Editing a nanobody against a Streptomyces DUF4326 domain-containing protein

The target, a DUF4326 domain-containing protein from Streptomyces: MSQTRIQRKRTPGWRLADATTNPLGAVIVSRPSRFGNPFTIKDAIEAEWSDPHSACAEMYGEWLRVGTEGGWFNETYRIGKQAFDRRRVLADLHLLRGKDLACTCPLDKPCHADVLLKLANQPEGVA

The starting nanobody, numbered sequentially along its chain: DVQLVESGGGLVQPGGSLRLSCAASESSSSLVLMAWYRQGPGEQRELVAVIILKPTTNYADSVKGRFTISRDNAKNMVYLLMSNLRPEDTAVYYCNRFESEPWGQGTQVTVSS

Predicted starting complex, target first:
Amino acid sequence: MSQTRIQRKRTPGWRLADATTNPLGAVIVSRPSRFGNPFTIKDAIEAEWSDPHSACAEMYGEWLRVGTEGGWFNETYRIGKQAFDRRRVLADLHLLRGKDLACTCPLDKPCHADVLLKLANQPEGVA
Amino acid sequence: DVQLVESGGGLVQPGGSLRLSCAASESSSSLVLMAWYRQGPGEQRELVAVIILKPTTNYADSVKGRFTISRDNAKNMVYLLMSNLRPEDTAVYYCNRFESEPWGQGTQVTVSS
Repeated sequence: MSQTRIQRKRTPGWRLADATTNPLGAVIVSRPSRFGNPFTIKDAIEAEWSDPHSACAEMYGEWLRVGTEGGWFNETYRIGKQAFDRRRVLADLHLLRGKDLACTCPLDKPCHADVLLKLANQPEGVA
Repeated sequence: DVQLVESGGGLVQPGGSLRLSCAASESSSSLVLMAWYRQGPGEQRELVAVIILKPTTNYADSVKGRFTISRDNAKNMVYLLMSNLRPEDTAVYYCNRFESEPWGQGTQVTVSS
């Protein structure tokens, strides 16, 4: 079996348990989850990116990879009253290992869930 | 691969201004995190200014209040507006992603009275 992205639907009656065949289950990683992407599609559109989905997914990955080194990012970003903390995400990646990850993004679009799948399932000791 | 080309350097008197440009060969989401660096004679390349997806900018202490980084995503351009230039700003200026290879040729800025 292999972990994959699944699309979270907002339709009545949709349930995460019905959307996955993974014996290890699935986790919702869209906002307001702590794993949500603080770099929103709305922000990317307002900044006139031609591919907002790719821009947001790439920024999420760079945020987790780089952090505050050299002043590139903040550890925490806020959307409304919610804070998204890089250190918490990294500390909790183990909770995602081996599981399907659900986000509202269409499956044919890049998504921060792709970043989380890669990071959570890295082999130990990869060099 | 996306190519990055720096331009806009030149000779300017102290207190003068220049605007550097960084042209990307094509649109790419890999350019969401862009920076200007500079390298003076005999020095290591140093980070000068950074810009990310949200309008968040950061600057080296030595250039705060004098330099402004900006971008135009529709044109695949990143800019560095340099004001109140000083002789110590003399360097080759590069644009790049976070310390990514390869580096471009850069653009020379010389501040001399």

All structures here, and all verdicts on whether binding rises, falls or holds, are computed rather than measured.

Step 1. The binder's edits are V to P at position 32, L to I at position 53 and P to K at position 55. V32 and L53 both touch target W49 and M59, while P55 has no steady partner. When you put these into the binder, predicted affinity falls sharply. No reliable binding pose emerges, so contacts cannot explain the loss.

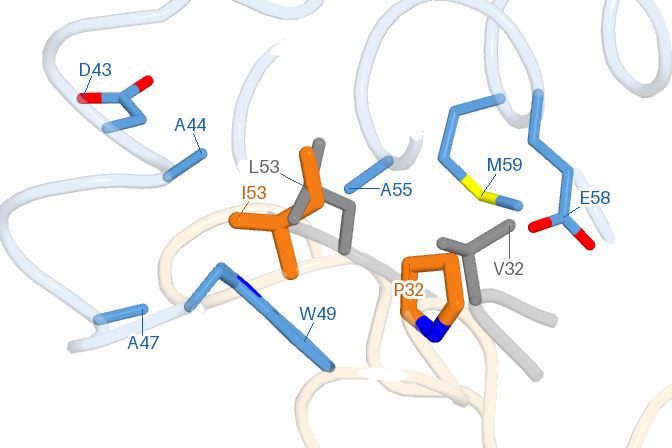
L to I at position 53 and V to P at position 32 near target W49 and M59, with old side chains gray, new ones orange and target residues blue. In every panel, a dashed line is a polar contact in that particular model; the text follows the consensus of the predictions, so the two can differ.

Step 2. Next come S to L at position 28, S to H at position 29 and F to M at position 98. S28 grazes target W49, S29 meets S54, and F98 lies against V66 and W72. With the starting design as the baseline, these edits lower predicted affinity. The pose is too uncertain to reveal why.

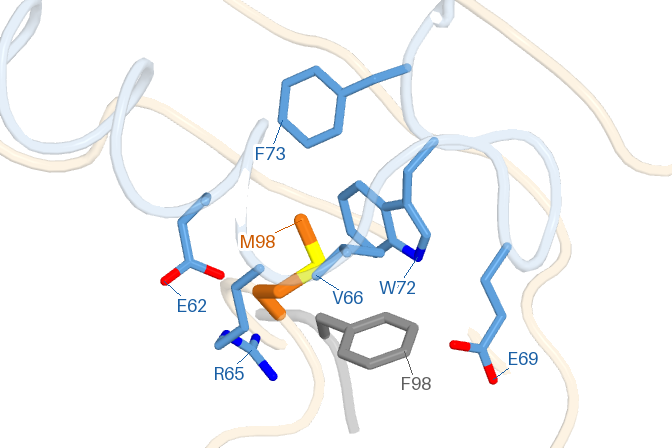
F to M at position 98, with target V66, W72 and F73.

Step 3. This variant has S to F at position 29, T to S at position 56 and E to R at position 99. Only S29 has a steady partner, target S54. Predicted affinity decreases relative to the starting design. The binder cannot be placed reliably, leaving the cause open.

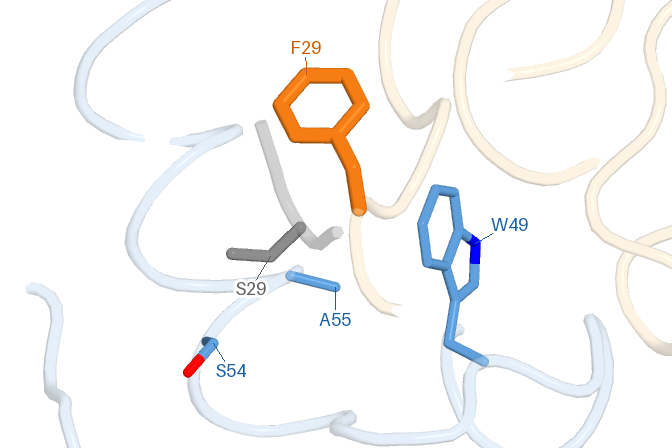
S to F at position 29, laid onto the earlier pose beside target W49, S54 and A55.

Step 4. The edits are L to V at position 33, L to F at position 53 and F to I at position 98. L33 touches target E62, W72 and F73; L53 touches F39, A44, W49 and M59; F98 touches V66 and W72. When you make these edits, predicted affinity rises, and all three are kept. The pose shifts: F53 adds target D43 and A55 to leucine's partners, V33 leaves W72, and the I98 backbone hydrogen-bonds to R65. Binder R97 gains a salt bridge to target E62. The larger ring may fill its largely nonpolar pocket better, though no edit is isolated.

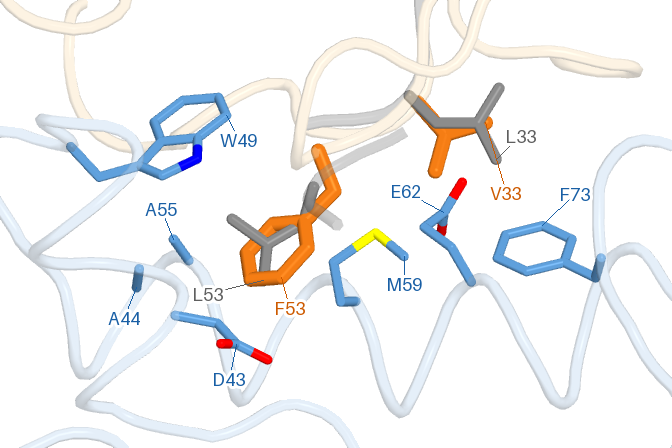
L to F at position 53 and L to V at position 33, with target W49, M59, E62 and F73.

Step 5. Here we have S to T at position 29, L to D at position 31 and F to Y at position 53. S29 and the L31 backbone hydrogen-bond to target E58, and F53 occupies the pocket by W49. Against the best design so far, from step 4, these edits greatly lower predicted affinity. T29 only brushes target E58, D31 puts a negative charge near it, and Y53 loses D43, A44 and A55. Repulsion and poorer packing probably both contribute.

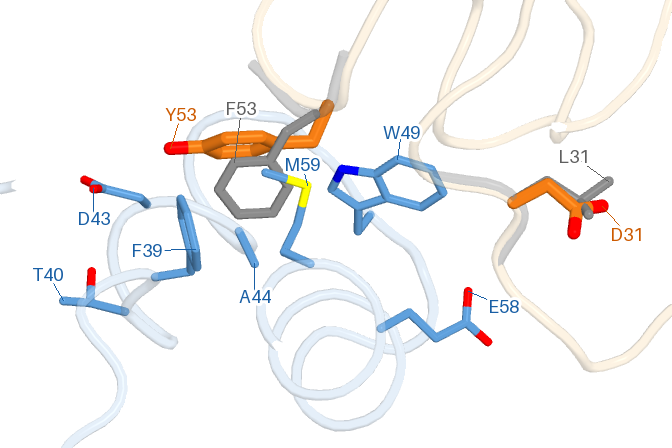
F to Y at position 53 and L to D at position 31, with target D43, W49 and E58.

Step 6. The edits are S to G at position 30, I to G at position 52 and F to I at position 53. S30 hydrogen-bonds to target S54 and E58, I52 touches M59, W72 and F73, and F53 sits by W49. Predicted affinity decreases relative to the best design so far. Both glycines make only glancing contact, I53 moves to target F73, and binder K54 loses its salt bridge to target D43. Smaller side chains likely leave the interface underfilled.

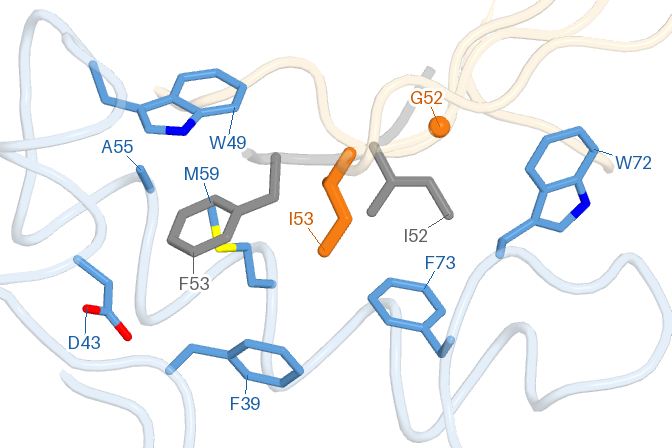
F to I at position 53 and I to G at position 52, with target W49, M59, W72 and F73.

Step 7. F to I at position 53 now joins I to Y at position 98 and E to R at position 99. F53 fills its pocket, and the I98 and E99 backbones hydrogen-bond to target R65. When you introduce these edits, predicted affinity drops steeply. No dependable pose results, though an arginine near target R65 could plausibly be repelled.

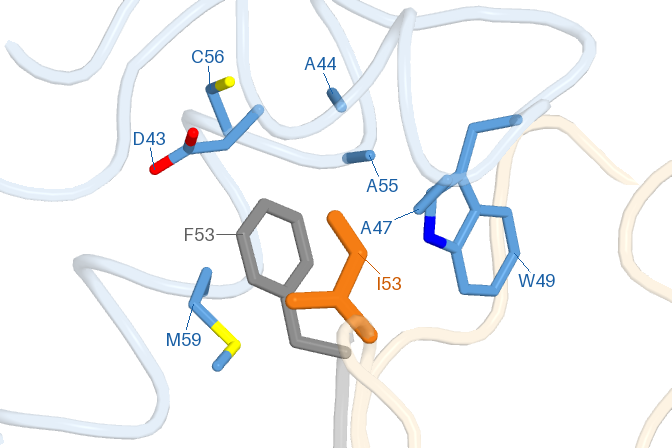
F to I at position 53, with target A44, W49, A55 and M59.

Step 8. The edits are P to K at position 55, T to Y at position 56 and E to D at position 99. P55 and T56 have no steady partners, and the E99 backbone bonds to target R65. Compared with the best design so far, these edits raise predicted affinity, and all are carried forward. In a shifted pose, K55 forms a salt bridge with target D43, Y56 rests against F39 and Y77, and D99 pairs with R65 despite the like charge of nearby E62. Putting idle positions to work probably helps. K55 also appeared in step 1, so its value may depend on accompanying edits.

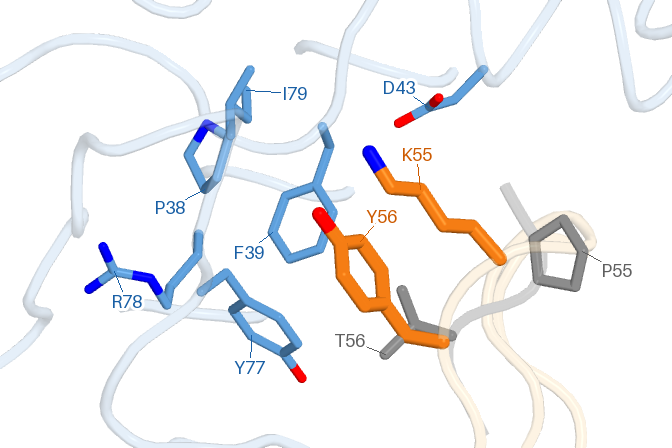
T to Y at position 56 and P to K at position 55, with the old binder laid onto the new pose near target F39, D43 and Y77.

Step 9. This variant has F to I at position 53, K to P at position 55 and I to Y at position 98. F53 lies among target A44, A47, W49 and C56, K55 pairs with D43, and I98 touches V66, W72 and F73. Predicted affinity is far below that of the best design so far, from step 8. The pose is unresolved, but proline cannot supply lysine's salt bridge, which may be part of the cost.

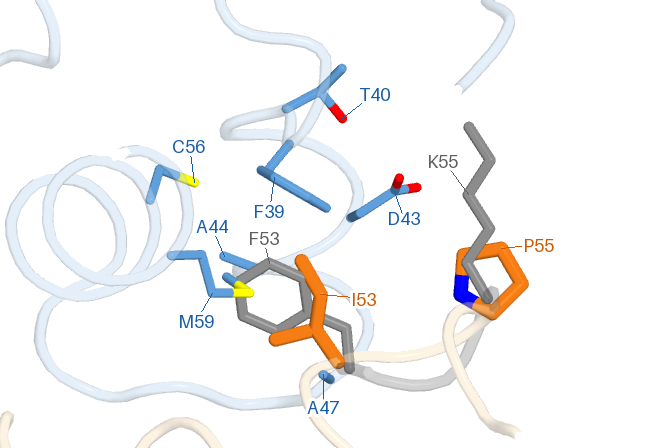
F to I at position 53 and K to P at position 55, with target D43, A44 and C56.

Step 10. The edit is S to N at position 28, where serine grazes target W49. When you put it into the binder, predicted affinity roughly holds, and the edit is not kept. N28 makes equally faint contact, suggesting a peripheral position.

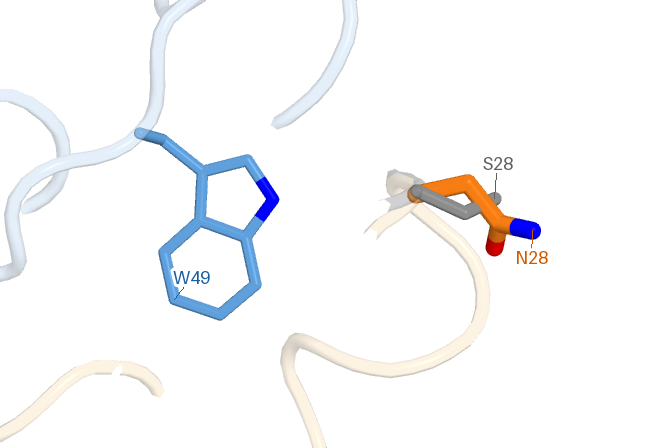
S to N at position 28, beside target W49.

Step 11. The edits are S to D at position 29, L to G at position 31 and F to Y at position 53. S29 hydrogen-bonds to target E58, L31 brushes W49, and F53 sits in its pocket. With the best design so far as the baseline, they sharply lower predicted affinity. Without a trustworthy pose we can only speculate that target E58 repels D29, or that tyrosine's hydroxyl suits the pocket poorly.

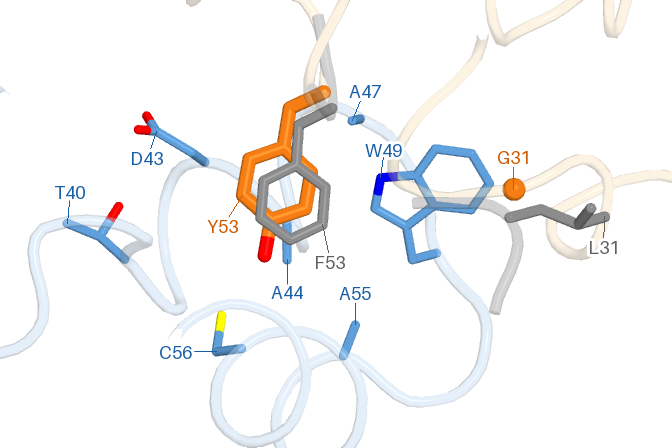
F to Y at position 53 and L to G at position 31, with target A44, W49 and C56.

Step 12. Next are V to T at position 32, I to L at position 52 and R to Q at position 97. V32 touches target W49, A55 and M59; I52 touches F39, M59 and F73; R97 grazes W72. Predicted affinity decreases greatly relative to the best design so far. All three positions keep their partners, although binder S29 loses its bond to target E58. The contacts do not explain so large a drop; burying threonine's hydroxyl is one possible cost.

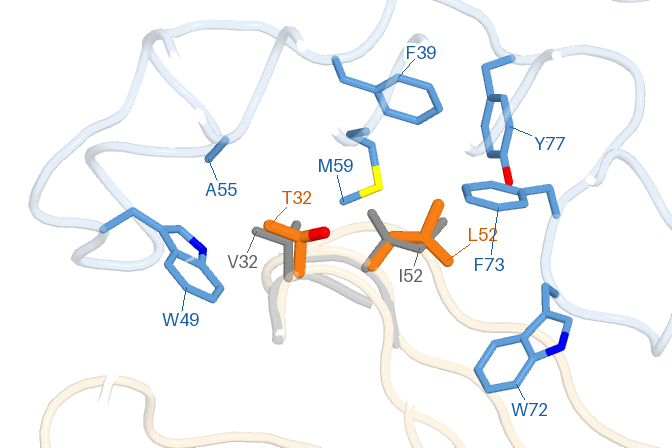
I to L at position 52 and V to T at position 32, with target F39, W49, M59 and F73.

Step 13. The edits are S to T at position 28, L to P at position 31 and F to V at position 53. S28 and L31 skim target W49, while F53 presses against it. When you make these edits, predicted affinity falls a long way. The model finds no convincing pose. Valine may underfill the pocket, and proline may distort the CDR1 loop.

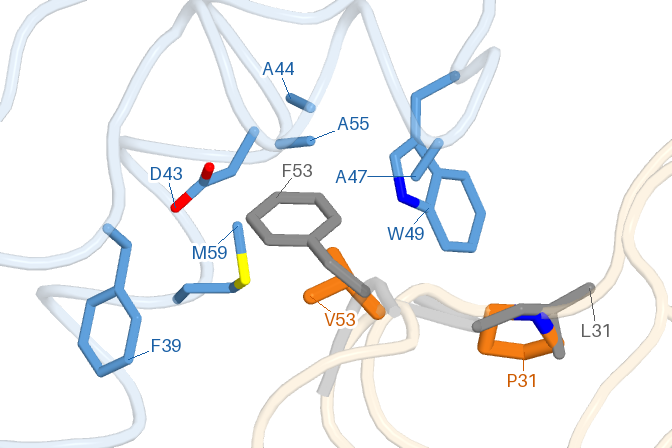
F to V at position 53 and L to P at position 31, with target A44, W49 and A55.

Step 14. This variant has Y to I at position 56, N to H at position 58 and I to W at position 98. Y56 touches target F39 and Y77, N58 hydrogen-bonds to N74, and I98 meets V66, W72 and F73. Against the best design so far, these edits greatly lower predicted affinity. I56 and H58 have no steady partners, and W98 trades target F73 for E62. The lost ring packing and hydrogen bond likely contribute.

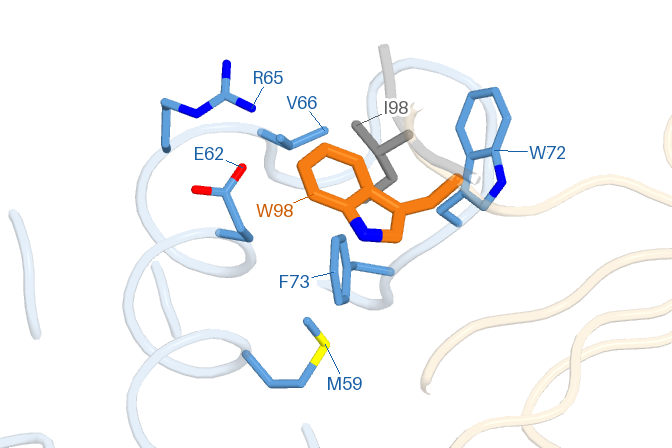
I to W at position 98, with target E62, V66, W72 and F73.

Step 15. The edit is V to Q at position 50, where valine rests against target W72. Predicted affinity about matches the best design so far, which retains V50. Q50 keeps the contact and hydrogen-bonds to the W72 backbone. The new bond may only repay the cost of taking a polar group out of water.

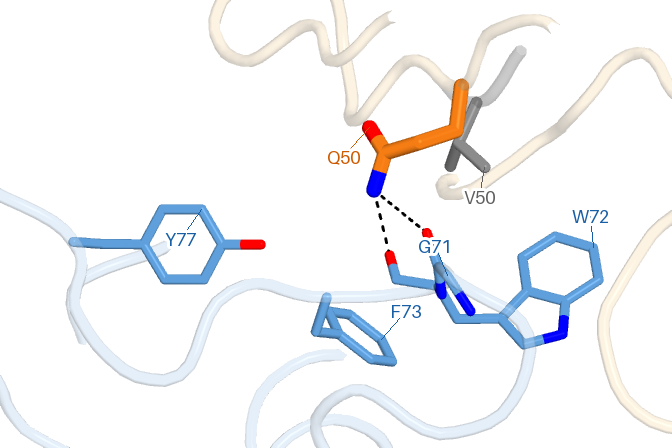
V to Q at position 50, with target G71, W72 and F73.

Step 16. The edits are S to G at position 29, L to K at position 31 and D to H at position 99. S29 bonds to target E58, L31 brushes W49, and D99 pairs with R65. When you put these into the binder, predicted affinity falls sharply. G29 loses steady contact, K31 stays marginal, and H99 offers target R65 a hydrogen bond in place of a salt bridge. The losses at positions 29 and 99 plausibly add up.

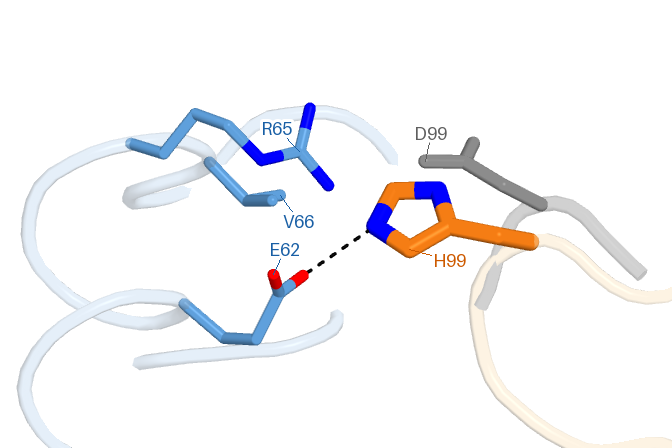
D to H at position 99, with target E62, R65 and V66.

Step 17. The edit is S to V at position 29, where serine touches target A55 and hydrogen-bonds to E58. With the best design so far as the baseline, it raises predicted affinity and is kept. V29 gives up the bond but nestles against target S54 and A55, while binder F53 regains target M59. A compact nonpolar side chain seems to suit this helix surface.

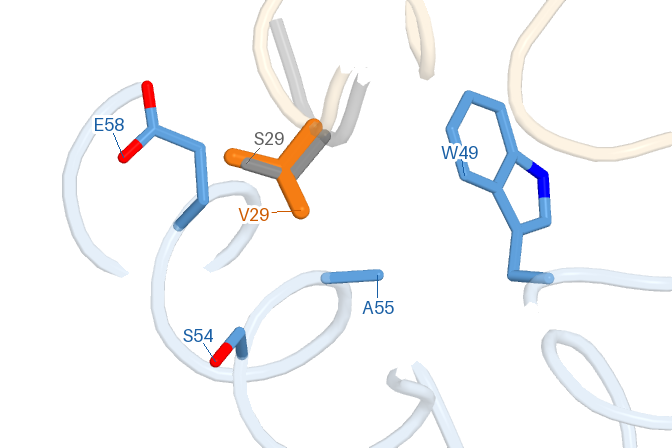
S to V at position 29, with target S54, A55 and E58.

The best design overall combines steps 4, 8 and 17. It has a confidently modelled interface and is predicted to bind far better than the start.

Its sequence: DVQLVESGGGLVQPGGSLRLSCAASESSVSLVVMAWYRQGPGEQRELVAVIIFKKYTNYADSVKGRFTISRDNAKNMVYLLMSNLRPEDTAVYYCNRIDSEPWGQGTQVTVSS

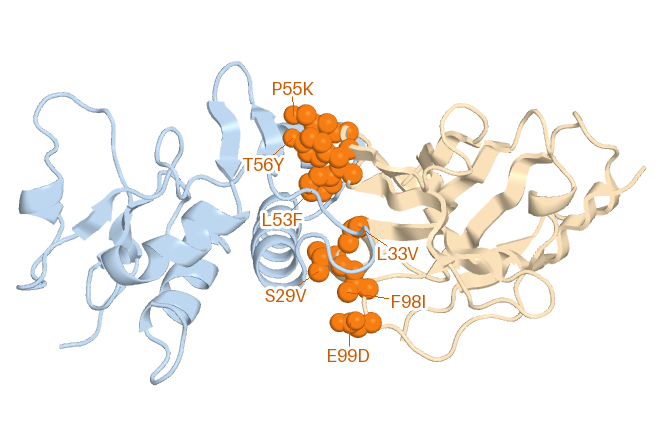
The whole final complex, with the target pale blue, the binder pale orange and side chains that differ from the start as orange spheres.

The predictions favor a nonpolar core. Binder F53 fills the pocket lined by target A44, A47, W49, A55, C56 and M59, with binder V32 and I52 also reaching M59. Binder V33, A35, Y37, V50 and I98 surround target W72. At the edges, the predictions favor a small hydrophobe at binder position 29 against target S54 and A55, an aromatic ring at 56 against F39 and Y77, a positive charge at 55 for D43, and a negative one at 99 for R65. Binder positions 28 and 50 tolerate the polar replacements tried alone.

The predictions disfavor designs that replace F53 with I, V or Y, put large rings at binder position 98, bring acids near target E58, or introduce glycine or proline into the contacting loops. These warnings come from combined edits and so remain tentative; valine at position 29 is the only predicted gain traced to a single edit.